The target is a TIGR02391 family protein from Actinoplanes abujensis, and the sequence shown may be one domain of it.

Target sequence: MTAPTPPSPALNALADRASGAGLSAAPYVRSEHYASAVFESVKAVVNRVKSMTGLDSDGVPLMNQAFSVQNPRLVLGGAGTTTERNMQAGYRELFVGAVQAIRNTSAHEPLGVMEVNEAFELLGLASLLMRLLDGAAPSS

Starting binder sequence, a minibinder of 66 residues: MTKEEKLEALEELAEIIKKEAEDIERKRKELKEKGYSDEEIRKALKEEVKRDKEDDTELIRYILRQ

Predicted structure:
């Protein structure tokens, strides 16, 4: 984390772990684990936004309030230029979409079959959102 | 990779993402306590945030190509 790392340390750790643990053989049980991991990652994003802002709202209203262009509680990347304000509005919509598409869908439907590559793609979105929050500046 | 192996990798990646965020928040708190402004903190952590982003992306790309 402190110096540029080759991509291989994390990949090596994953490869080593992949040879070890016996997880369920049944596709439905694996699908439940995929969905759970994705849901918990997006829930962690939501909880982090609450923590960083102190807002009492949740879900979509929380994201619109936190990343408001006119009265932001979290500034993504900066606030000085029109480009930065447009990026704020665009990234706000990504947070809104993740809540609607990932957290709300998982919470409302029975755990259905989720394919593993879909889970990684959704986790990639959660990663992007977390990295945006890492660079965010609280605003009062 | 088998589906079981991908599940383990997915769970580990989820923990990595969370841990990266916790480390950044710890560092932000430390700098805030030293009196740095939020903008100064953002600039000080910018390269670490960039590396975390790249690492996450590379892991996901590697797994999706399997």
């Amino acid at each position: 984390m402190t110096a540029p790392t080759p991509p291989s340390p994390a990949l090596n750790a994953l490869a080593d772990r992949a040879s070890g643990a016996g997880l369920s053989a049944a596709p439905y049980v694996r699908s439940e684990h995929y969905a759970s991991a994705v849901f918990e990652s997006v829930k962690a994003v939501v909880n982090r936004v609450k923590s960083m802002t102190g807002l009492d709202s949740d879900g979509v209203p929380l994201m619109n309030q936190a990343f408001s262009v006119q009265n932001p509680r979290l500034v993504l990347g900066g606030a000085g230029t029109t480009t930065e304000r447009n990026m704020q509005a665009g990234y706000r919509e990504l947070f809104v979409g993740a809540v609607q598409a990932i957290r709300n869908t998982s919470a409302h439907e029975p755990l259905g079959v989720m394919e593993v590559n879909e889970a990684f793609e959704l986790l990639g979105l959660a990663s992007l959102l977390m990295r945006l929050l890492d660079g965010a500046a609280p605003s009062s | 990779m088998t589906k079981e192996e991908k599940l383990e990798a997915l769970e580990e990646l989820a923990e990595i993402i969370k841990k990266e965020a916790e480390d950044i928040e710890r560092k932000r708190k430390e700098l805030k306590e030293k009196g740095y402004s939020d903008e100064e903190i953002r600039k000080a952590l910018k390269e670490e945030v960039k590396r975390d982003k790249e690492d996450d992306t590379e892991l996901i790309r590697y797994i999706l190509r399997q």

The site is mostly helical. On the target, A10, L11, L14, V116, F120 and L123 offer greasy surface, R17, R30, R48 and R131 bring positive charge, and D134 brings negative charge. Loop residues such as L23, G77 and P138 lie at the edges. The binder has two helices, called helix 1 and helix 2 below. Structures and outcomes alike are computed here, not measured. The starting binder, which is the first working design, has no settled predicted placement on the target, so its contacts cannot be read.

Q: One variant carries two mutations, I17Y in helix 1 and D38S in helix 2. How does it compare with the working design?

A: Predicted binding is weaker, and the working design stays as it is. Neither version has a settled pose, so contacts cannot explain the result. Tyrosine is bulkier and more polar than isoleucine, while serine removes a negative charge; either change could be responsible.

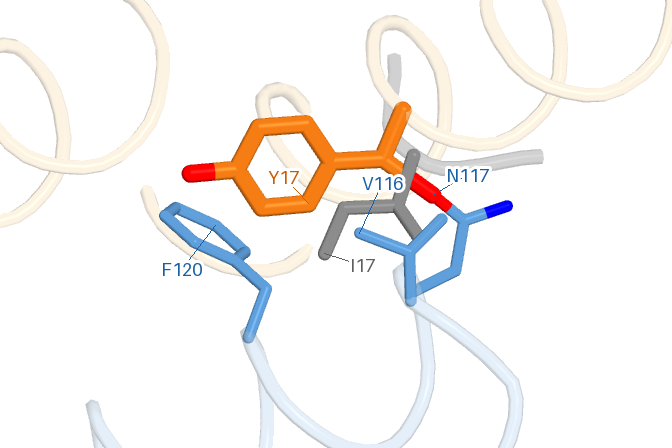
Close-up of I17Y, with the old side chain gray, the new one orange and target residues V116, N117 and F120 blue; the old binder is laid onto the new pose. Each close-up shows one of several predicted models, with close polar atoms joined by dashes; the text goes by what most predictions agree on, which may be fewer bonds.

Q: The next variant has a single mutation in helix 2, D52E. What does it do?

A: Predicted binding is about the same, so the mutation is not kept. There is still no reliable pose to consult. Both side chains are acidic and differ only in length, which may be why little changes.

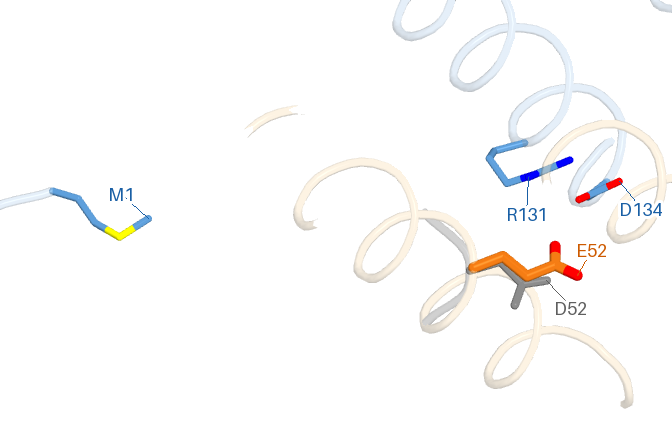
Close-up of D52E, with target residues M1, R131 and D134.

Q: Now M1F, in the loop at the start of the binder, is paired with L13K in helix 1. Stronger or weaker?

A: This variant is expected to be a weaker binder, and the working design is unchanged. The contacts remain unresolved. M1F swaps one greasy side chain for another, but L13K puts a charge where a greasy side chain was, which may be the costlier step. The pair does not prove it.

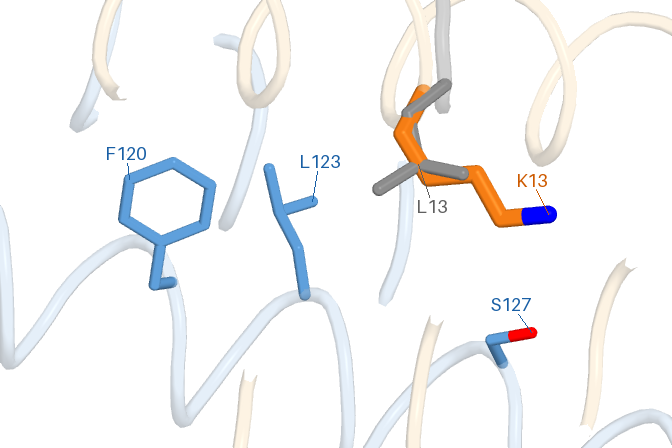
Close-up of L13K, with target residues F120, L123 and S127.

Q: Two greasy residues change shape: L7I in helix 1 and I60L in helix 2. What is the effect?

A: The pair is predicted to weaken binding and is dropped. Size and greasiness barely change, so side-chain shape is the likeliest difference, but without a dependable pose the contacts cannot show which mutation matters.

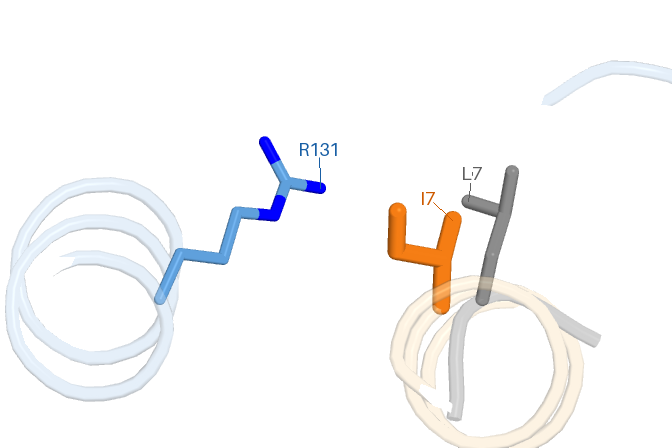
Close-up of L7I, with target residue R131; the old binder is laid onto the new pose.

Q: K6L in helix 1 and R51L in helix 2 each replace a positive charge with a greasy side chain. Does that help?

A: No, predicted binding is weaker and the working design stands. The loss of two positive charges may contribute, though no settled contacts exist to test the idea or to separate the mutations.

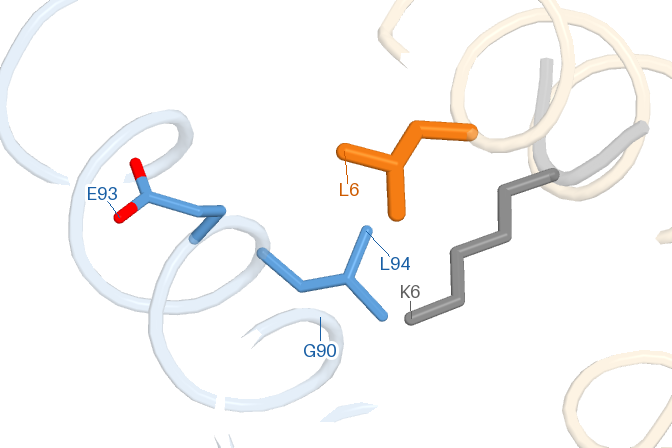
Close-up of K6L, with target residues G90, E93 and L94; the old binder is laid onto the new pose.

Q: I60L in helix 2 is now tried alone. What happens?

A: It is expected to be a weaker binder by itself, so I60 is retained. This shows that I60L is enough to lower the prediction, while the part played by L7I in the earlier pair stays open. The position may be sensitive to side-chain shape, but the contacts give no direct support.

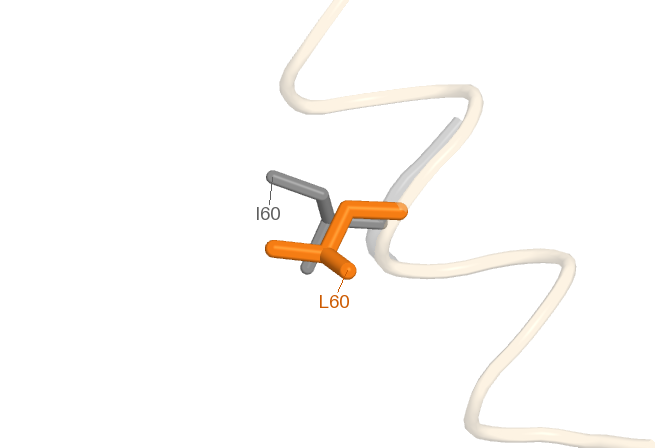
Close-up of I60L, with the old binder laid onto the new pose and no target residue close enough to be drawn.

Q: L10R places a long, positively charged side chain in helix 1. How does the variant fare?

A: Predicted binding is about the same, and the mutation is not carried forward. So large a change in chemistry might be expected to matter. With no trustworthy pose before or after, the contacts do not explain why it doesn't.

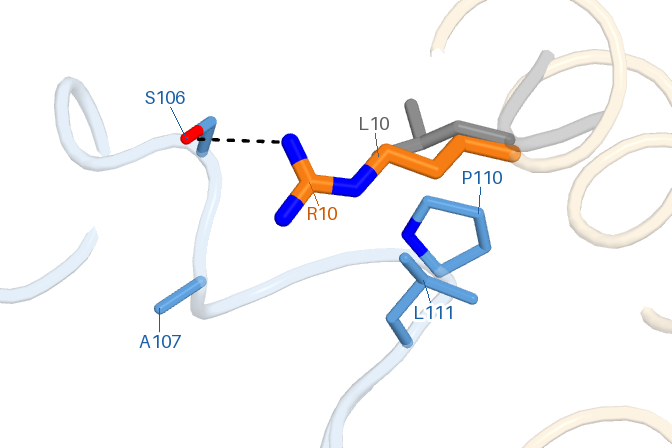
Close-up of L10R, with target residues S106, A107, P110 and L111; the old binder is laid onto the new pose.

Q: E58N in helix 2 removes a negative charge but keeps a polar side chain. Is there a gain?

A: There is essentially no change in predicted binding, and the working design keeps E58. The charge may matter little here, although the pose is too uncertain to confirm it.

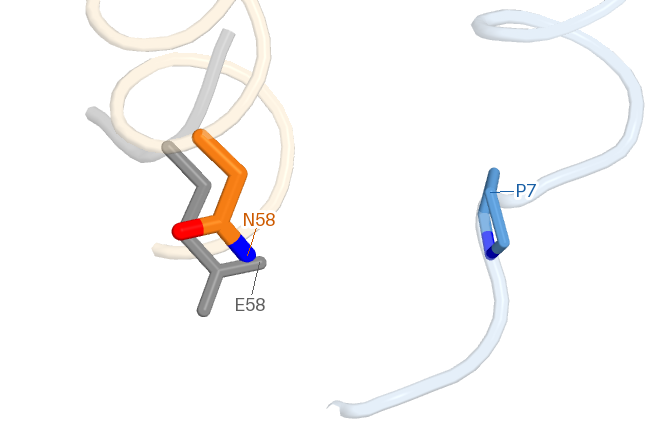
Close-up of E58N, with target residue P7.

Q: L10M in helix 1 joins K53R in helix 2. Both are mild swaps. What is the outcome?

A: The variant is predicted to weaken binding, so neither mutation is kept. Methionine stays greasy and arginine stays positive, so gross chemistry offers no clear reason, and the contacts, still unresolved, offer none either.

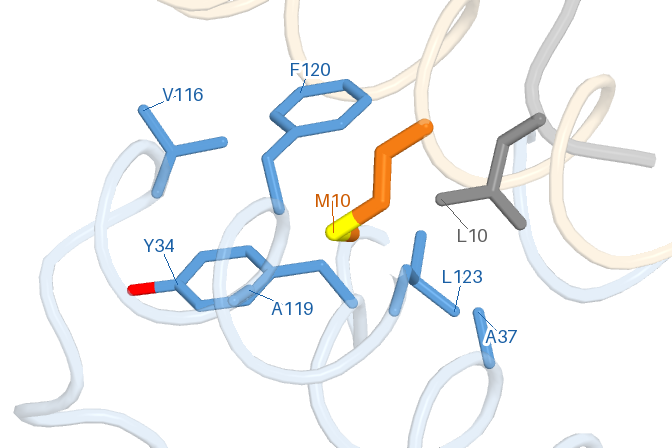
Close-up of L10M, with target residues Y34, A37, V116, A119, F120 and L123.

Q: In helix 2, R42E reverses a charge and K53G removes a side chain. Together, what do they do?

A: Predicted binding is weaker, and the working design continues unchanged. Two positive charges disappear, and glycine also tends to loosen helices. Any of this could contribute, but no firm contacts tell the effects apart.

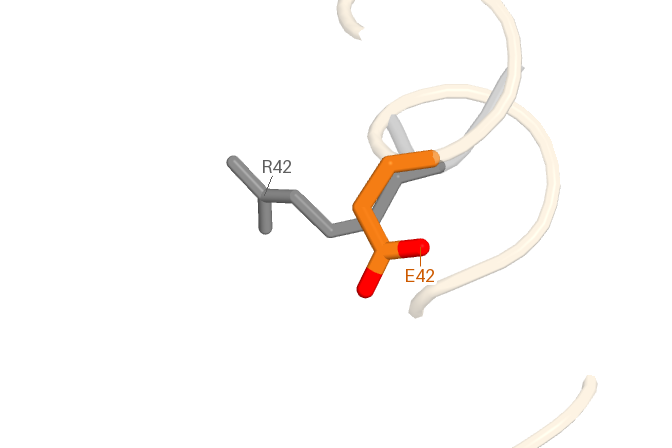
Close-up of R42E, with the old binder laid onto the new pose and no target residue close enough to be drawn.

Q: E8D and I17D both fall in helix 1. How does this variant compare?

A: It is expected to be a weaker binder and is set aside. E8D keeps its charge, whereas I17D swaps a greasy side chain for a charged one, so I17D is the more drastic change. The pairing leaves the cause unproven, and there is no settled pose to check.

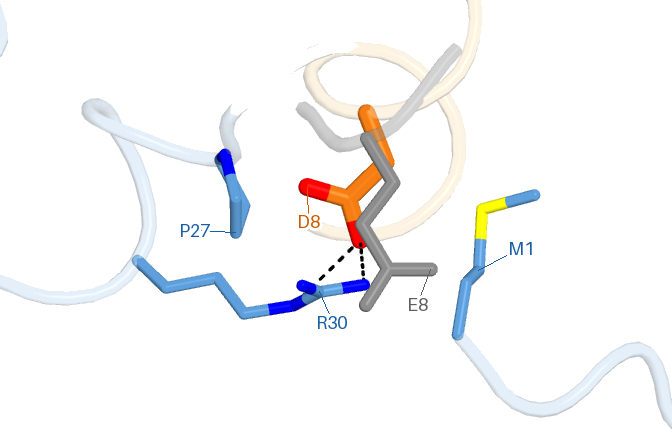
Close-up of E8D, with target residues M1, P27 and R30; the old binder is laid onto the new pose.

Q: A9L and E12I make helix 1 greasier at two nearby positions. What follows?

A: Predicted binding is far stronger, and both mutations enter the working design. A confident set of contacts now appears: L9 nestles against target A10, L11 and L14, while I12 meets target L14 and Y28. Greasy side chains probably suit this greasy surface better than a small alanine and a charged glutamate. The two arrive together, so their shares are unknown.

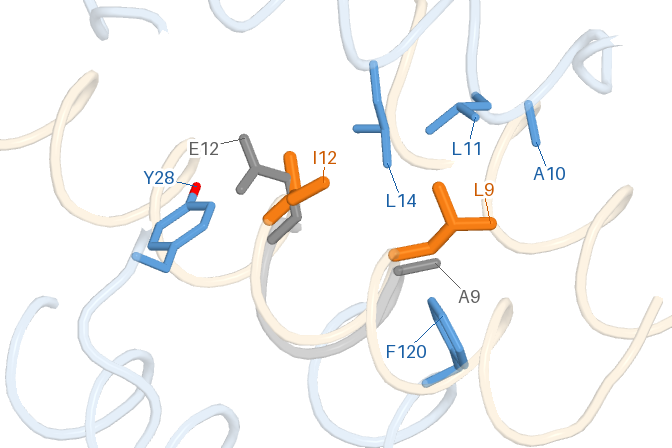
Close-up of A9L and E12I, with target residues A10, L11, L14, Y28 and F120; the old binder is laid onto the new pose.

Q: From this new working design, L9F and K18R are made in helix 1. Better or worse?

A: The variant is predicted to weaken binding, and L9 and K18 stay. F9 touches only target L11, losing A10 and L14, while R18 still rests on target A44 as K18 did. Elsewhere, binder E25 loses its hydrogen bond to target S51, though E20 gains a salt bridge with target R131. The bulkier aromatic ring may fit less well, but the pair does not isolate it.

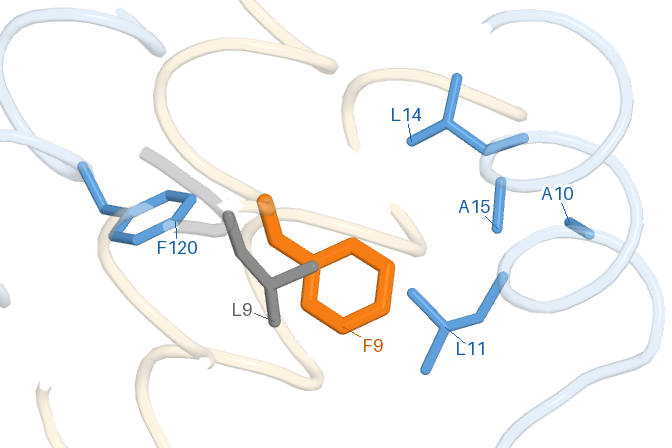
Close-up of L9F, with target residues A10, L11, L14, A15 and F120.

Q: D52N, in helix 2, removes a negative charge. What does it do?

A: Predicted binding is weaker, so D52 remains. D52 has no steady target contact, whereas N52 rests against target R131; that added contact evidently does not rescue the prediction. Binder E25 also loses its hydrogen bond to target S51. Losing a negative charge near a positive arginine may be part of the cost, which fits the neutral result of D52E.

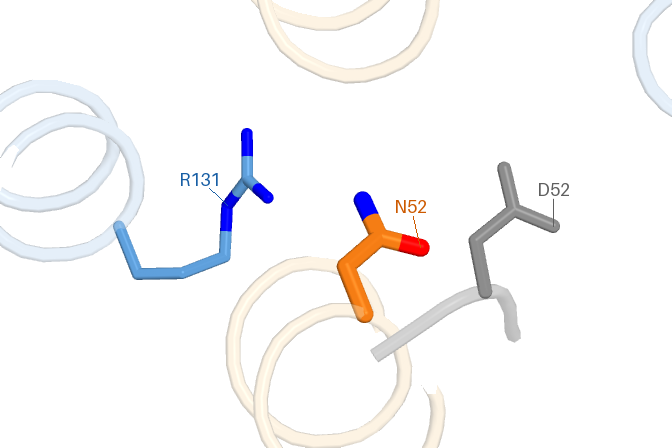
Close-up of D52N, with target residue R131.

Q: D56E, also in helix 2, lengthens an acidic side chain. Does the prediction move?

A: Hardly: predicted binding is about the same, and the working design keeps D56. D56 forms a salt bridge with target R17 and a hydrogen bond to target S127. E56 keeps the hydrogen bond but pairs with target R131 instead. One arginine partner replaces another, which may explain the balance.

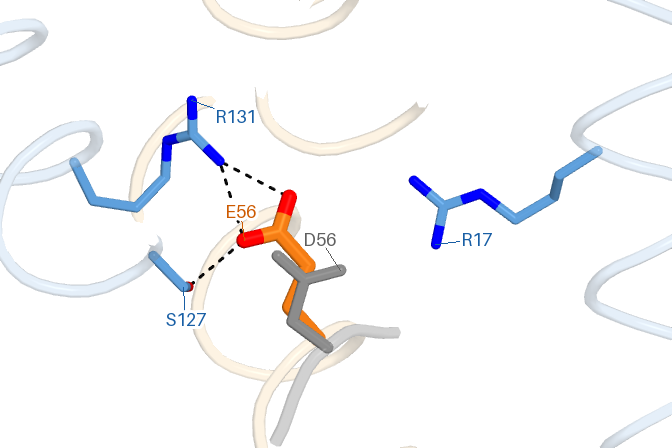
Close-up of D56E, with target residues R17, S127 and R131.

Q: L64I sits near the end of helix 2. What is its effect?

A: This one is predicted to strengthen binding, and I64 joins the working design. L64 lies against target N117 and E121; I64 keeps both and adds target F120. The extra greasy contact with an aromatic residue is a plausible reason for the gain.

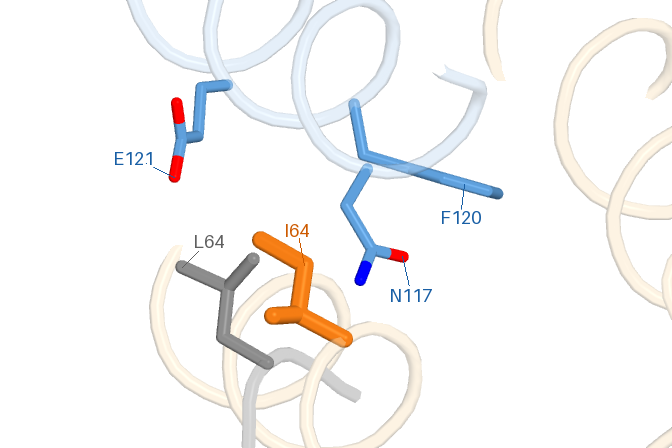
Close-up of L64I, with target residues N117, F120 and E121.

Q: E8W in helix 1 is combined with T57D in helix 2. Does the large aromatic help?

A: Not by this prediction: the variant is expected to be a weaker binder, and neither mutation is kept. E8 makes only slight contact with target R30, while W8 lies against target A26 and Y28. T57 grazes target R131, and D57 has no steady contact. Binder R28 and K29 also lose hydrogen bonds at target S51, which may outweigh what tryptophan gains. The mutations cannot be judged separately.

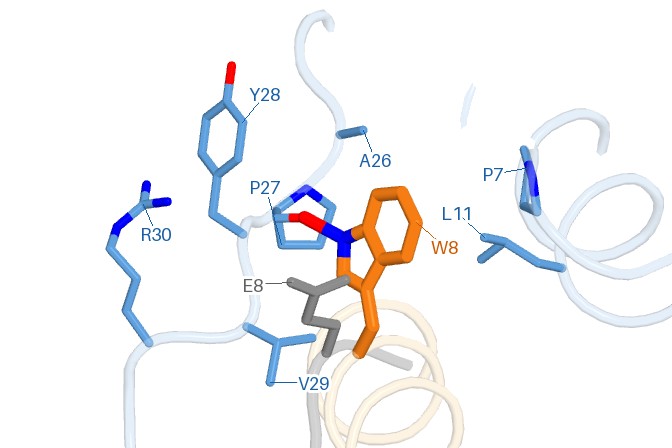
Close-up of E8W, with target residues P7, L11, A26, P27, Y28, V29 and R30.

Q: D56E returns in helix 2, now alongside L59I. How does the pair do on the current working design?

A: Predicted binding is stronger, and both mutations are carried forward. E56 again trades target R17 for a salt bridge with R131 while keeping S127. I59 touches target A10 and L14, just as L59 does. Binder I17 gains contact with target L123 and S127, plus a hydrogen bond from its backbone to R131. These new contacts may account for the gain. D56E alone is neutral in an earlier background, so L59I or the combination may matter, but neither is isolated.

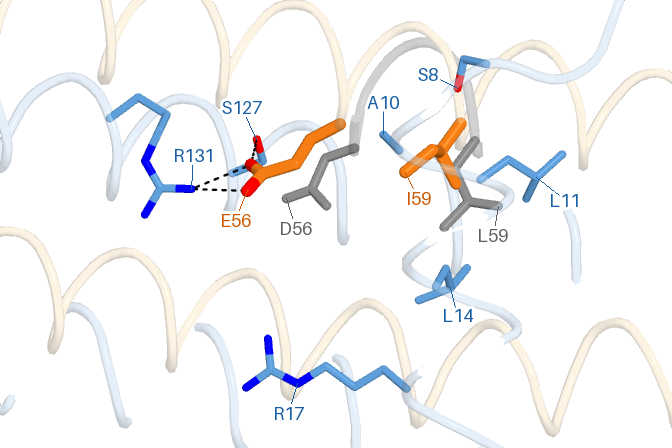
Close-up of D56E and L59I, with target residues S8, A10, L11, L14, R17, S127 and R131.

Q: Which design is the overall best?

A: It is the working design that now carries A9L, E12I, L64I, D56E and L59I. It is predicted to be a far stronger binder than the start, with a confident modelled interface.

Best binder sequence: MTKEEKLELLEILAEIIKKEAEDIERKRKELKEKGYSDEEIRKALKEEVKRDKEDETEIIRYIIRQ

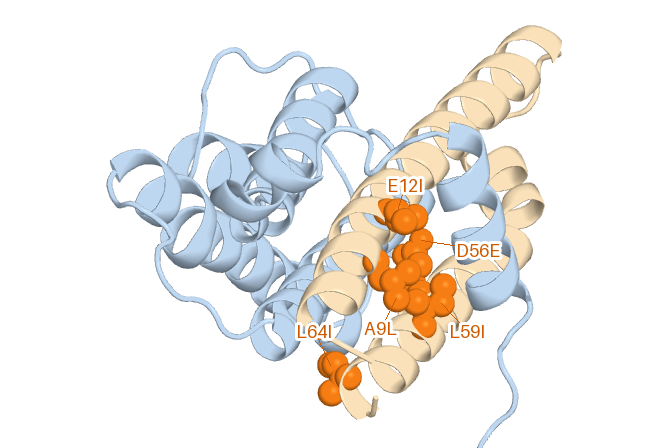
The whole final complex, with the target pale blue, the binder pale orange and the side chains that differ from the start shown as orange spheres.

Q: What does this target want from a binder?

A: The predictions favor a greasy core shared by both helices. On helix 1, L7, L10, L13 and I17 face target residues such as V116, F120 and L123, while I12 meets L14. On helix 2, I59 meets A10 and L14, and I60, I63 and I64 gather on F120. L9 arrives with I12 in the large gain but has no listed contact in the final complex, so its own value is uncertain.

Around that core, acidic side chains suit the target's arginines: E11 pairs with R30, E25 with R48 and E56 with R131. At position 52, aspartate and glutamate score alike early on, while asparagine is predicted to be worse, so keeping the negative charge looks sensible even though D52 also lies near target D134.

As for what to avoid, I60L is predicted to weaken binding on its own. Tyrosine or aspartate at 17, lysine at 13 and phenylalanine at 9 all appear in weaker variants, but always with a partner mutation, so the warning is tentative. L10R is neutral, but it is tried before any settled pose exists, so it is weak evidence that a charge is welcome there.